A tryptophan on a β-strand, with tyrosines close by, is the landmark of this binding site on HisH, a subunit of bacterial imidazole glycerol phosphate synthase.

The target's sequence is: MQNLNADPIQADFPVGLIDYGMGNLQSVENALTALRYRVERVVFAPSHMDFLALVLPGVGAFGDCMKSLQDKGFLPFLKQWISTDMPFLGICLGYQILFEESSESDGDEGLGIFKGKVLRFPGGKEKVPHMGWNSVQIAKSSTYLEGISSGDYFYFVHSYYPDVLQKEIILLQTDYGGVSFSSAISRGNLLATQFHPEKSHKKGIQLLTNFLYRAKMARCSEKKAKQ

The starting design, a minibinder of 91 residues, reads: NKEEILRLVYKHLNELMDIFFDIFDEVFGGDGFDDEDFELFMEVNKEAQEEYQELEKEIFKEGNKELAKKYLDEYKKNFKDNVIKKIKEKQ

Predicted starting complex, target first:
């Protein structure tokens, strides 16, 4: 696994923190600025793509999130950003909406980037919601996981999880409620987590560091190639 | 009805999460966090999770938005004091 701490060319663009009117963005912004990244809150879909990375956090109901993103013009913008493999981080609800639909309410449609449906944990022995610290198991090696090991703990708060059908994107798995679910996925410059790295202390901050360092390397390589 | 209750539940979960991590910062001072503090924090969080799960089960069993709000507000009102008490008892 390559060392992402190599001395890269500094990125010129801010991190775009998507603000669609739902969620506590302050914790995410605090974590990003503590890592010395410039942050721009993006309230409506912009006409440009001048960001180091996009971060889509999320809390609340799946359908409300999709409606808010649609009302603010984000849906085609996000699809374009992701389809061109620009650095993207989805957190919690921002992970779930990458999938085709959710059983949460009326079977609301998501972005459909990945195949699968968001499902509710079965009740029974372990109860819903999944709320608290739980461990992860590494499903594939990745530079996103520098300094992170199987058995490390992250903070979860959710009643639903994506049923990830494309096995090659599964990065981390977690056991809860009689289900082994994908707690994180990655594909190229896309990372998405069910847990909240911004609230997961040292290991959460390490994951954010890895994502943003990789984003800097990707954008610096693109910049050099065009020169 | 069910969708409206789900929105209330999500709202209160987010508020409780913020309260819980504010307590963490207040009690442990951020950077002074060690493995014993982490295990204590996990124990307290697991107890809160179990309490919340029973509350959510009752709320959806009732299916009444006004009662759900009342139950959630009552749980939230006492949450900080209960968490701090649990931390002190385990220290």
């Amino acid at each position: 696994m390559q060392n992402l701490n190599a001395d890269p060319i500094q990125a010129d663009f801010p991190v775009g923190l998507i603000d669609y009117g739902m969620g506590n963005l302050q914790s995410v912004e605090n974590a990003l600025t503590a890592l010395r990244y410039r942050v721009e809150r993006v309230v409506f879909a912009p006409s440009h793509m001048d960001f180091l990375a996009l971060v889509l956090p999320g809390v609340g109901a799946f359908g409300d999130c999709m409606k808010s993103l649609q009302d603010k013009g984000f849906l085609p913008f996000l699809k374009q950003w992701i389809s061109t493999d620009m650095p993207f981080l989805g957190i919690c609800l921002g992970y779930q909406i990458l999938f085709e639909e959710s059983s949460e309410s009326d079977g609301d449609e998501g972005l459909g980037i990945f195949k699968g449906k968001v499902l509710r944990f079965p009740g029974g022995k372990e109860k819903v919601p999944h709320m608290g610290w739980n461990s992860v198991q590494i499903a594939k090696s990745s530079t996103y996981l520098e300094g992170i090991s199987s058995g490390d703990y992250f903070y979860f708060v959710h009643s639903y999880y994506p049923d990830v059908l494309q096995k090659e994107i599964i990065l981390l798995q977690t056991d809860y409620g009689g289900v082994s679910f994908s707690s994180a996925i990655s594909r190229g410059n896309l990372l998405a987590t069910q847990f909240h790295p911004e609230k997961s202390h040292k290991k959460g901050i390490q994951l954010l560091t890895n994502f943003l360092y990789r984003a800097k390397m990707a954008r610096c390589s693109e910049k050099k190639a065009k020169q | 009805n069910k969708e409206e209750i789900l929105r209330l539940v999500y709202k209160h979960l987010n508020e409780l999460m913020d309260i819980f991590f504010d307590i963490f910062d207040e009690v442990f001072g951020g950077d002074g966090f060690d493995d014993e503090d982490f295990e204590l924090f996990m124990e307290v969080n697991k107890e809160a999770q179990e309490e919340y799960q029973e509350l959510e089960k009752e709320i959806f069993k009732e299916g009444n938005k006004e009662l759900a709000k009342k139950y959630l507000d009552e749980y939230k009102k006492n949450f900080k004091d209960n968490v701090i008490k649990k931390i002190k008892e385990k220290q």

The binder's first helix runs from the target's Asp64 and Glu104 to its Tyr155 and Lys199. After a loop, the second helix passes that tryptophan, Trp133, and follows the target from Met131 to Lys127. Each round makes one or more replacements in the parent, the best design so far. All structures and binding outcomes here are computational predictions, not measured in any experiment.

What happens when Q53Y puts an aromatic ring on the second helix? The design ranks about the same, and the parent stays. The binder's Gln53 lies against the target's Lys127 and Val128, hydrogen bonding to Tyr176 and to the backbone of Lys127 and Pro129. Tyrosine only rests on Lys127. Some packing on the target's Glu104 and Pro129 also goes, while the binder's Phe24 gains contact with His201, which may partly compensate.

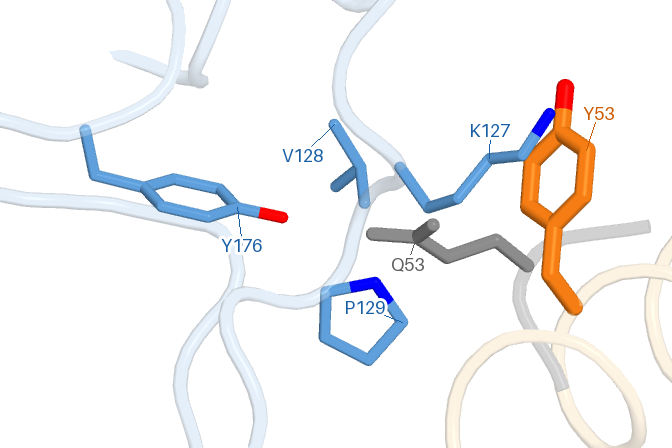
Q53Y beside the target's Lys127, Val128, Pro129 and Tyr176, with the old side chain gray, the new one orange and target residues blue. Throughout, dashed lines are the polar contacts of just the one model drawn; the text counts only contacts that most of the models share.

What about G32N and F33L together, in the binder's loop? Computed binding goes up, and both are carried forward. Position 32 has no lasting contact before or after. Phe33 leans on the target's His201, which leucine only grazes, and the binder's Gln49 loses its hydrogen bond to the Pro129 backbone. These contacts do not explain the gain, and neither replacement can be credited alone.

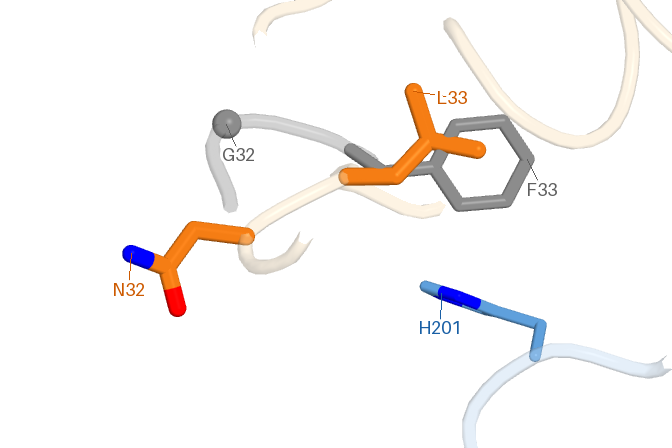
F33L and G32N near the target's His201.

How does the first helix take R7Y with M17S? The result is a far poorer predicted binder. In the parent, Arg7 forms a salt bridge with the target's Asp64, and Met17 nestles against Tyr155, Val157 and Lys199. The variant cannot be placed reliably on the target. Tyrosine lacks the charge and serine the nonpolar reach, so either loss could be responsible.

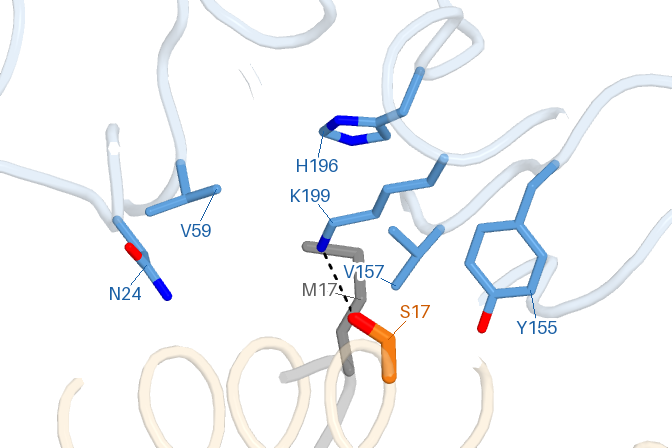
M17S among the target's Asn24, Val59, Tyr155, Val157, His196 and Lys199.

What follows from D31F in the loop and F38Y on the second helix? The pair ranks far worse. The binder's Asp31 only brushes the target's His201, whereas Phe38 sits against both Trp133 and His201. With no dependable model of the new complex, an exposed nonpolar ring at 31 and a poorly accommodated hydroxyl at 38 both remain possible causes.

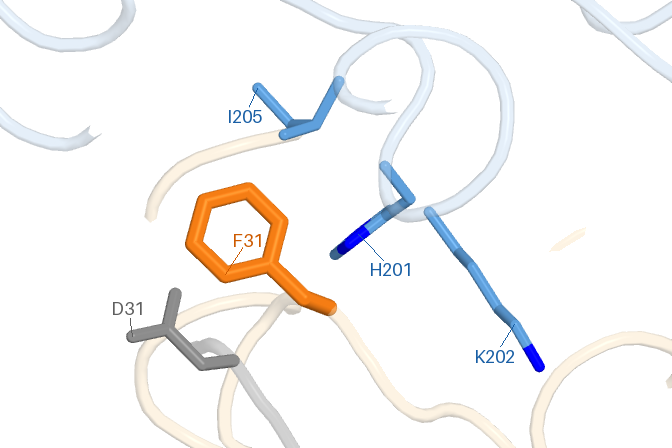
D31F with the target's His201, Lys202 and Ile205.

What does Q49R do, midway along the second helix? It is predicted to weaken binding greatly. The parent's Gln49 rests on the target's Met131 and hydrogen bonds to its backbone. The variant's binding position is uncertain, but arginine, longer and charged, is plausibly a poor substitute for a neutral amide so close to the target's main chain.

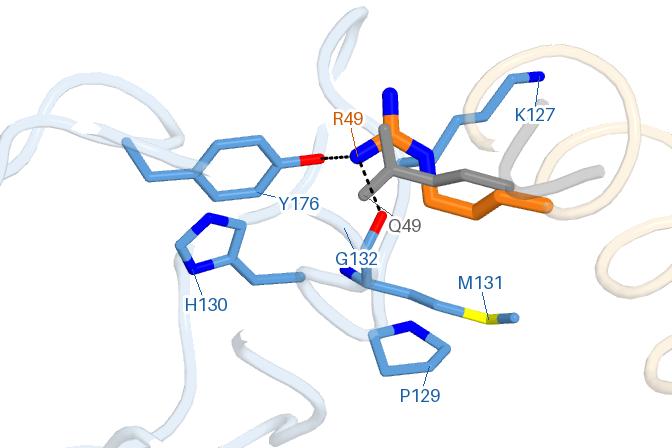
Q49R beside the target's Pro129, His130, Met131, Gly132 and Tyr176.

And if K57D reverses a charge farther along that helix? Computed binding goes down sharply. The binder's Lys57 lies near the target's Lys127 in the starting design, so an acid might seem attractive. Yet it holds no stable contact in the parent, and the variant finds no convincing placement. The contacts leave this drop unexplained.

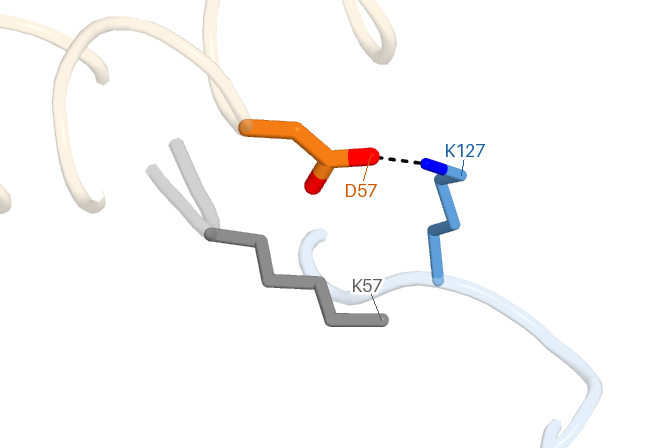
K57D near the target's Lys127.

How does Q53Y fare alongside F20W on the first helix? This design ranks far worse. The parent's Phe20 only skims the target's Tyr155, while Gln53 hydrogen bonds to Tyr176 and the Pro129 backbone. No trustworthy arrangement emerges for the variant. Extra bulk at 20, the missing amide at 53, or both could be the cause.

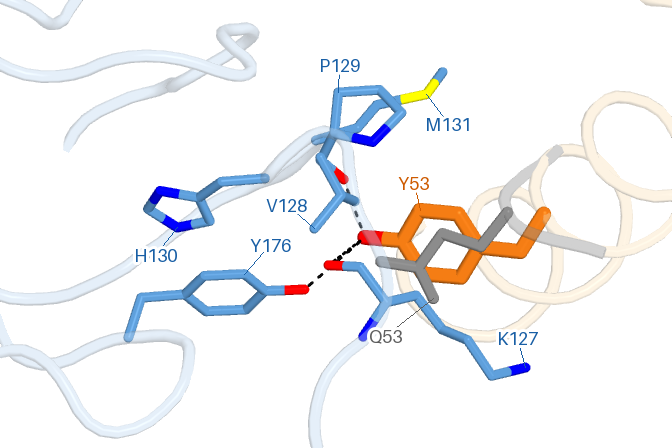
Q53Y with the target's Lys127 through Met131 and Tyr176.

What if F41M trades a ring on the second helix for a flexible chain? It gives a better predicted binder, which becomes the parent. Both side chains press against the target's Trp133, and methionine may mold itself to the indole more comfortably than a rigid ring does. The gain comes even though the binder's Asn45 loses its hydrogen bond to Tyr155.

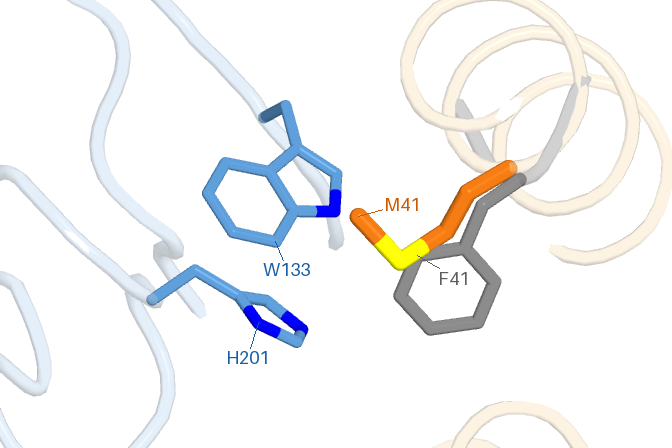
F41M beside the target's Trp133 and His201.

What comes of E3Q, at the start of the first helix? The replacement is predicted to strengthen binding and is kept. Glutamate makes glancing contact with the target's Ser105, and glutamine with Ala61, Asp64 and Ser105, while the binder's Leu13 comes away from Pro129. Since Glu3 lies near the target's Asp64 in the starting design, relief of charge repulsion is a reasonable inference.

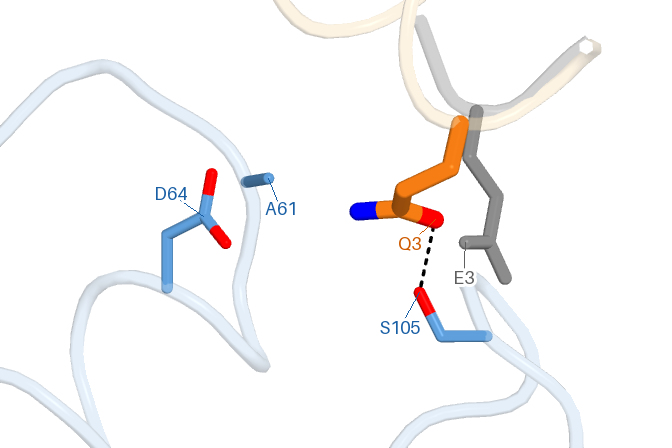
E3Q near the target's Ala61, Asp64 and Ser105.

How does Q49R behave in this newer parent? Again it ranks far worse. This round does yield a readable interface: arginine still lies against the target's Met131, but the hydrogen bond to that residue's backbone is gone. That suggests the position needs glutamine's polar geometry as well as its packing.

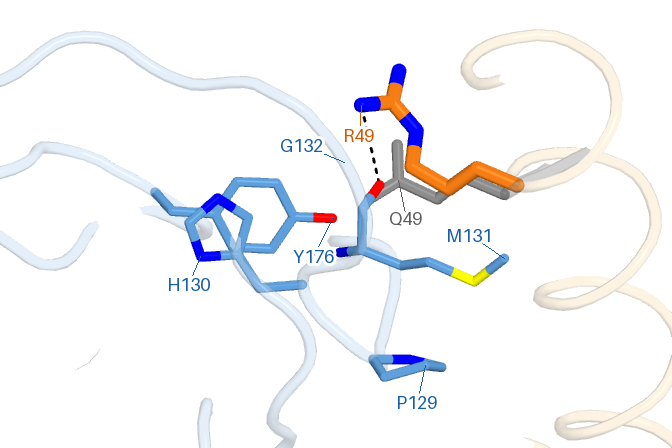
Q49R with the target's Pro129 through Gly132 and Tyr176.

What happens when Y52V shrinks a side chain on the second helix? Computed binding goes up, and valine joins the parent. It covers the target's Pro129 and Met131, as tyrosine does. Nearby, the binder's Glu56 gives up a salt bridge with Arg120 and settles against Pro129. A compact nonpolar group appears sufficient here and may let the helix sit more snugly.

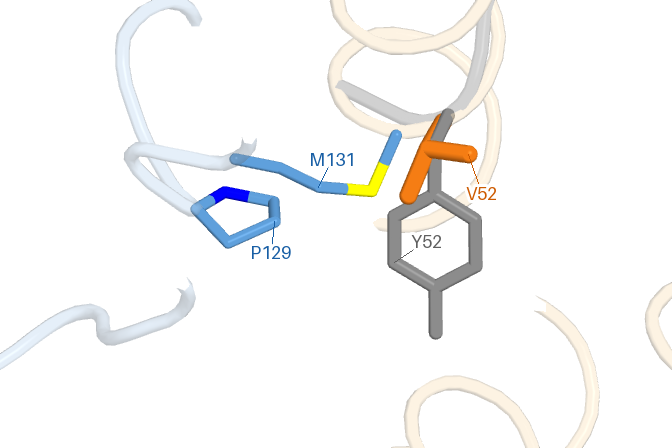
Y52V beside the target's Pro129 and Met131.

Where does N45H, also on the second helix, leave the design? It is a much poorer predicted binder. The parent's Asn45 now hydrogen bonds to the backbone of the target's Met131. Histidine exchanges that for packing on Met131, Trp133 and Tyr155 and a hydrogen bond to Tyr155. Meanwhile the binder's Asn14 loses its bond to the Val59 backbone, and Phe38 shifts from Tyr153 to His201. The ring may gain its local contacts by displacing the rest of the binder.

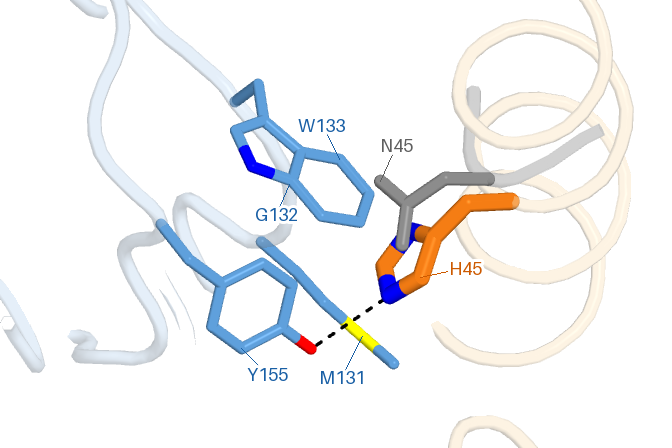
N45H among the target's Met131, Gly132, Trp133 and Tyr155.

What does Q53Y do alone in the present parent? Computed binding goes down steeply. As in the first round, tyrosine keeps only the contact with the target's Lys127. This time, however, the binder's Gln49 switches its backbone bond from Met131 to Pro129, Asn14 lets go of the Val59 backbone, and Glu56 leaves Pro129. New contacts with the target's His196 and Tyr155 apparently do not make up for this. The cost of a replacement can depend on the sequence around it.

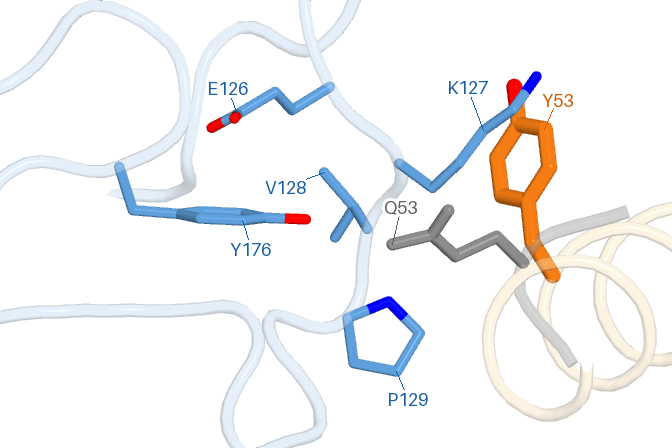
Q53Y beside the target's Glu126 through Pro129 and Tyr176.

What about K61E, a charge reversal near the end of the second helix? Computed binding is essentially unchanged, so the parent keeps lysine. Neither side chain engages the target in a sustained way, which fits a position outside the interface.

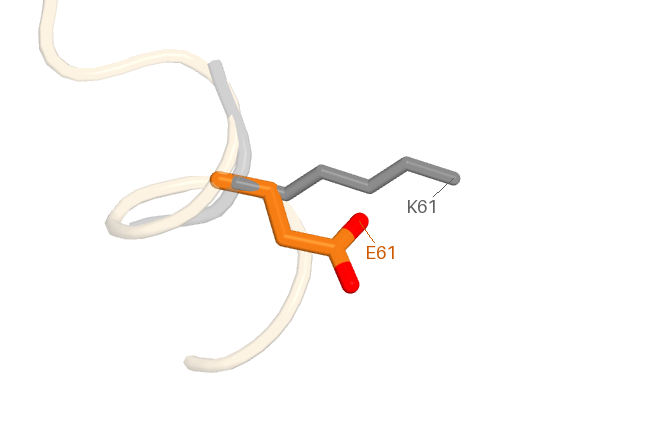
K61E, with no target residue close enough to draw.

How does the binder's loop respond to D34E? The design ranks about level with the parent, and aspartate stays. The replacement preserves the charge and lengthens the side chain by a carbon, with neither version finding a regular partner on the target.

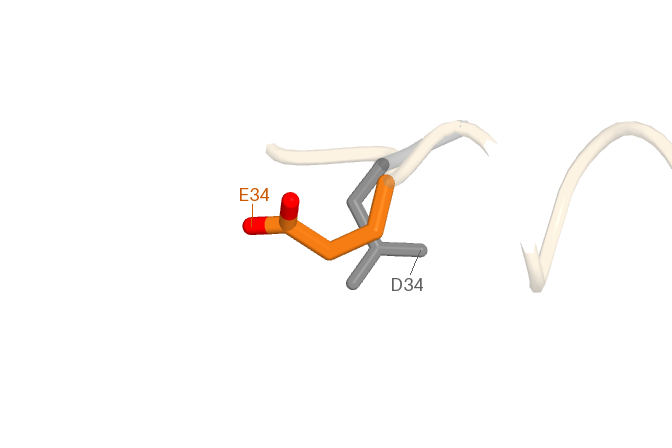
D34E, with no target residue within drawing range.

What if A48V adds bulk to the second helix? Predicted binding hardly moves, and the replacement is not kept. Alanine and valine both just reach the target's Met131. The binder's Leu13 gains packing against that methionine, without evident benefit.

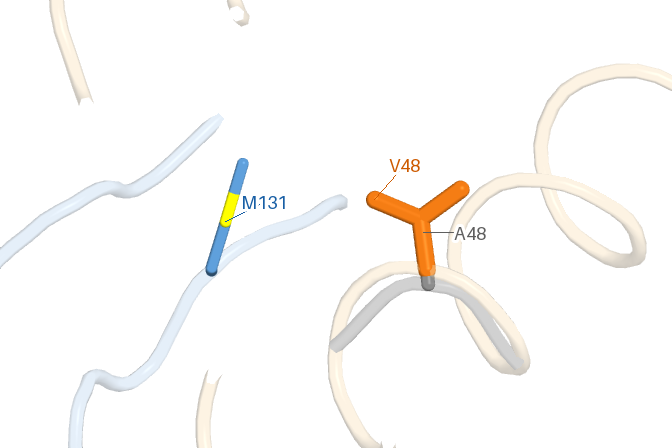
A48V near the target's Met131.

What is the effect of Y10F, which removes a hydroxyl from the first helix? The variant ranks about the same, and tyrosine remains. Tyr10 lies across the target's Val59, Gly60, Ala61 and Glu104 and hydrogen bonds to Glu104. Phenylalanine loses that bond and the Val59 contact but reaches Tyr160, amid gains and losses elsewhere. The ring seems to matter more than its hydroxyl.

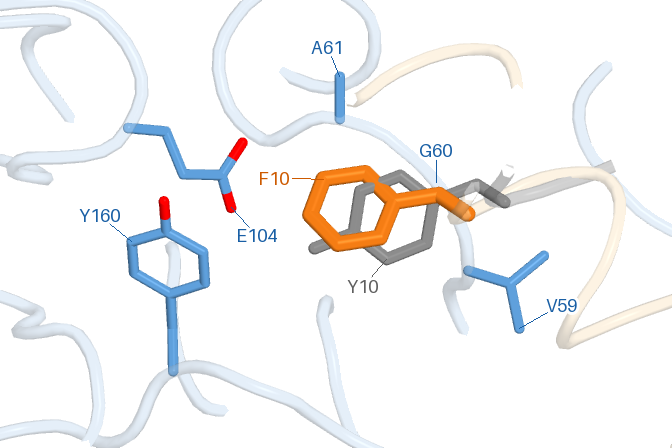
Y10F among the target's Val59, Gly60, Ala61, Glu104 and Tyr160.

What do N45H and Q53Y do in combination? They rank worse than the parent, though less severely than either does alone in it. His45 again trades the bond to the target's Met131 backbone for one to Tyr155. Tyr53 loses the bond to Tyr176, but here retains the one to the Pro129 backbone and lies against Lys127, Pro129 and Met131. That, or a new bond from the binder's Leu33 backbone to His201, may soften the penalty.

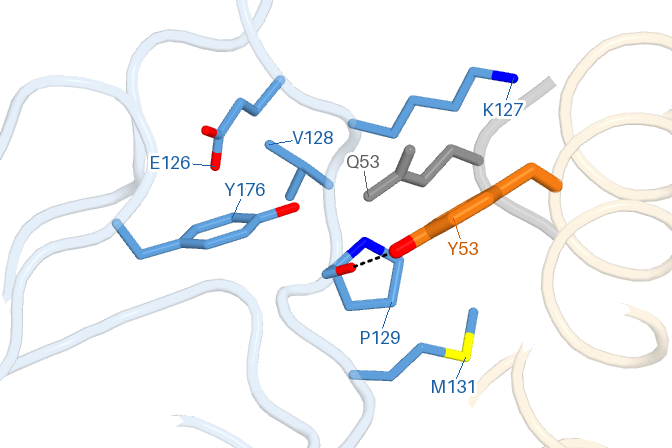
Q53Y with the target's Glu126 through Pro129, Met131 and Tyr176.

The best design overall carries E3Q, G32N, F33L, F41M and Y52V, and is a far better predicted binder than the start, with a confidently modeled interface.

Its sequence is: NKQEILRLVYKHLNELMDIFFDIFDEVFGGDNLDDEDFELMMEVNKEAQEEVQELEKEIFKEGNKELAKKYLDEYKKNFKDNVIKKIKEKQ

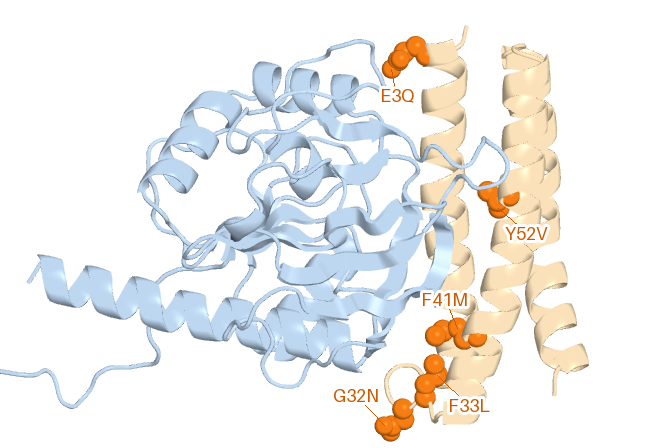
The whole final complex, with the target pale blue, the binder pale orange and the side chains that differ from the start as orange spheres.

So what does this target want from a binder? The predictions favor a nonpolar center, with the binder's Phe21, Phe38, Met41 and Met42 around the target's Trp133, and Met17 against Tyr155 and Val157. Flexible methionine is preferred to phenylalanine at 41, and compact valine to tyrosine at 52. They also favor neutral amides facing the target's backbone: Asn14 at Val59, Asn45 and Gln49 at Met131, and Gln53 at Pro129. Near the target's acidic Asp64 and Glu104, the favored binder has a neutral residue at 3, arginine at 7 and an aromatic ring at 10.

The predictions argue against histidine at 45, arginine at 49, aspartate at 57 and, in the improved binder, tyrosine at 53. They also disfavor R7Y with M17S, D31F with F38Y, and F20W with Q53Y, although those pairs leave individual blame unsettled. Above all, they favor preserving the amides' hydrogen bonds to the target's backbone over putting larger side chains in their place.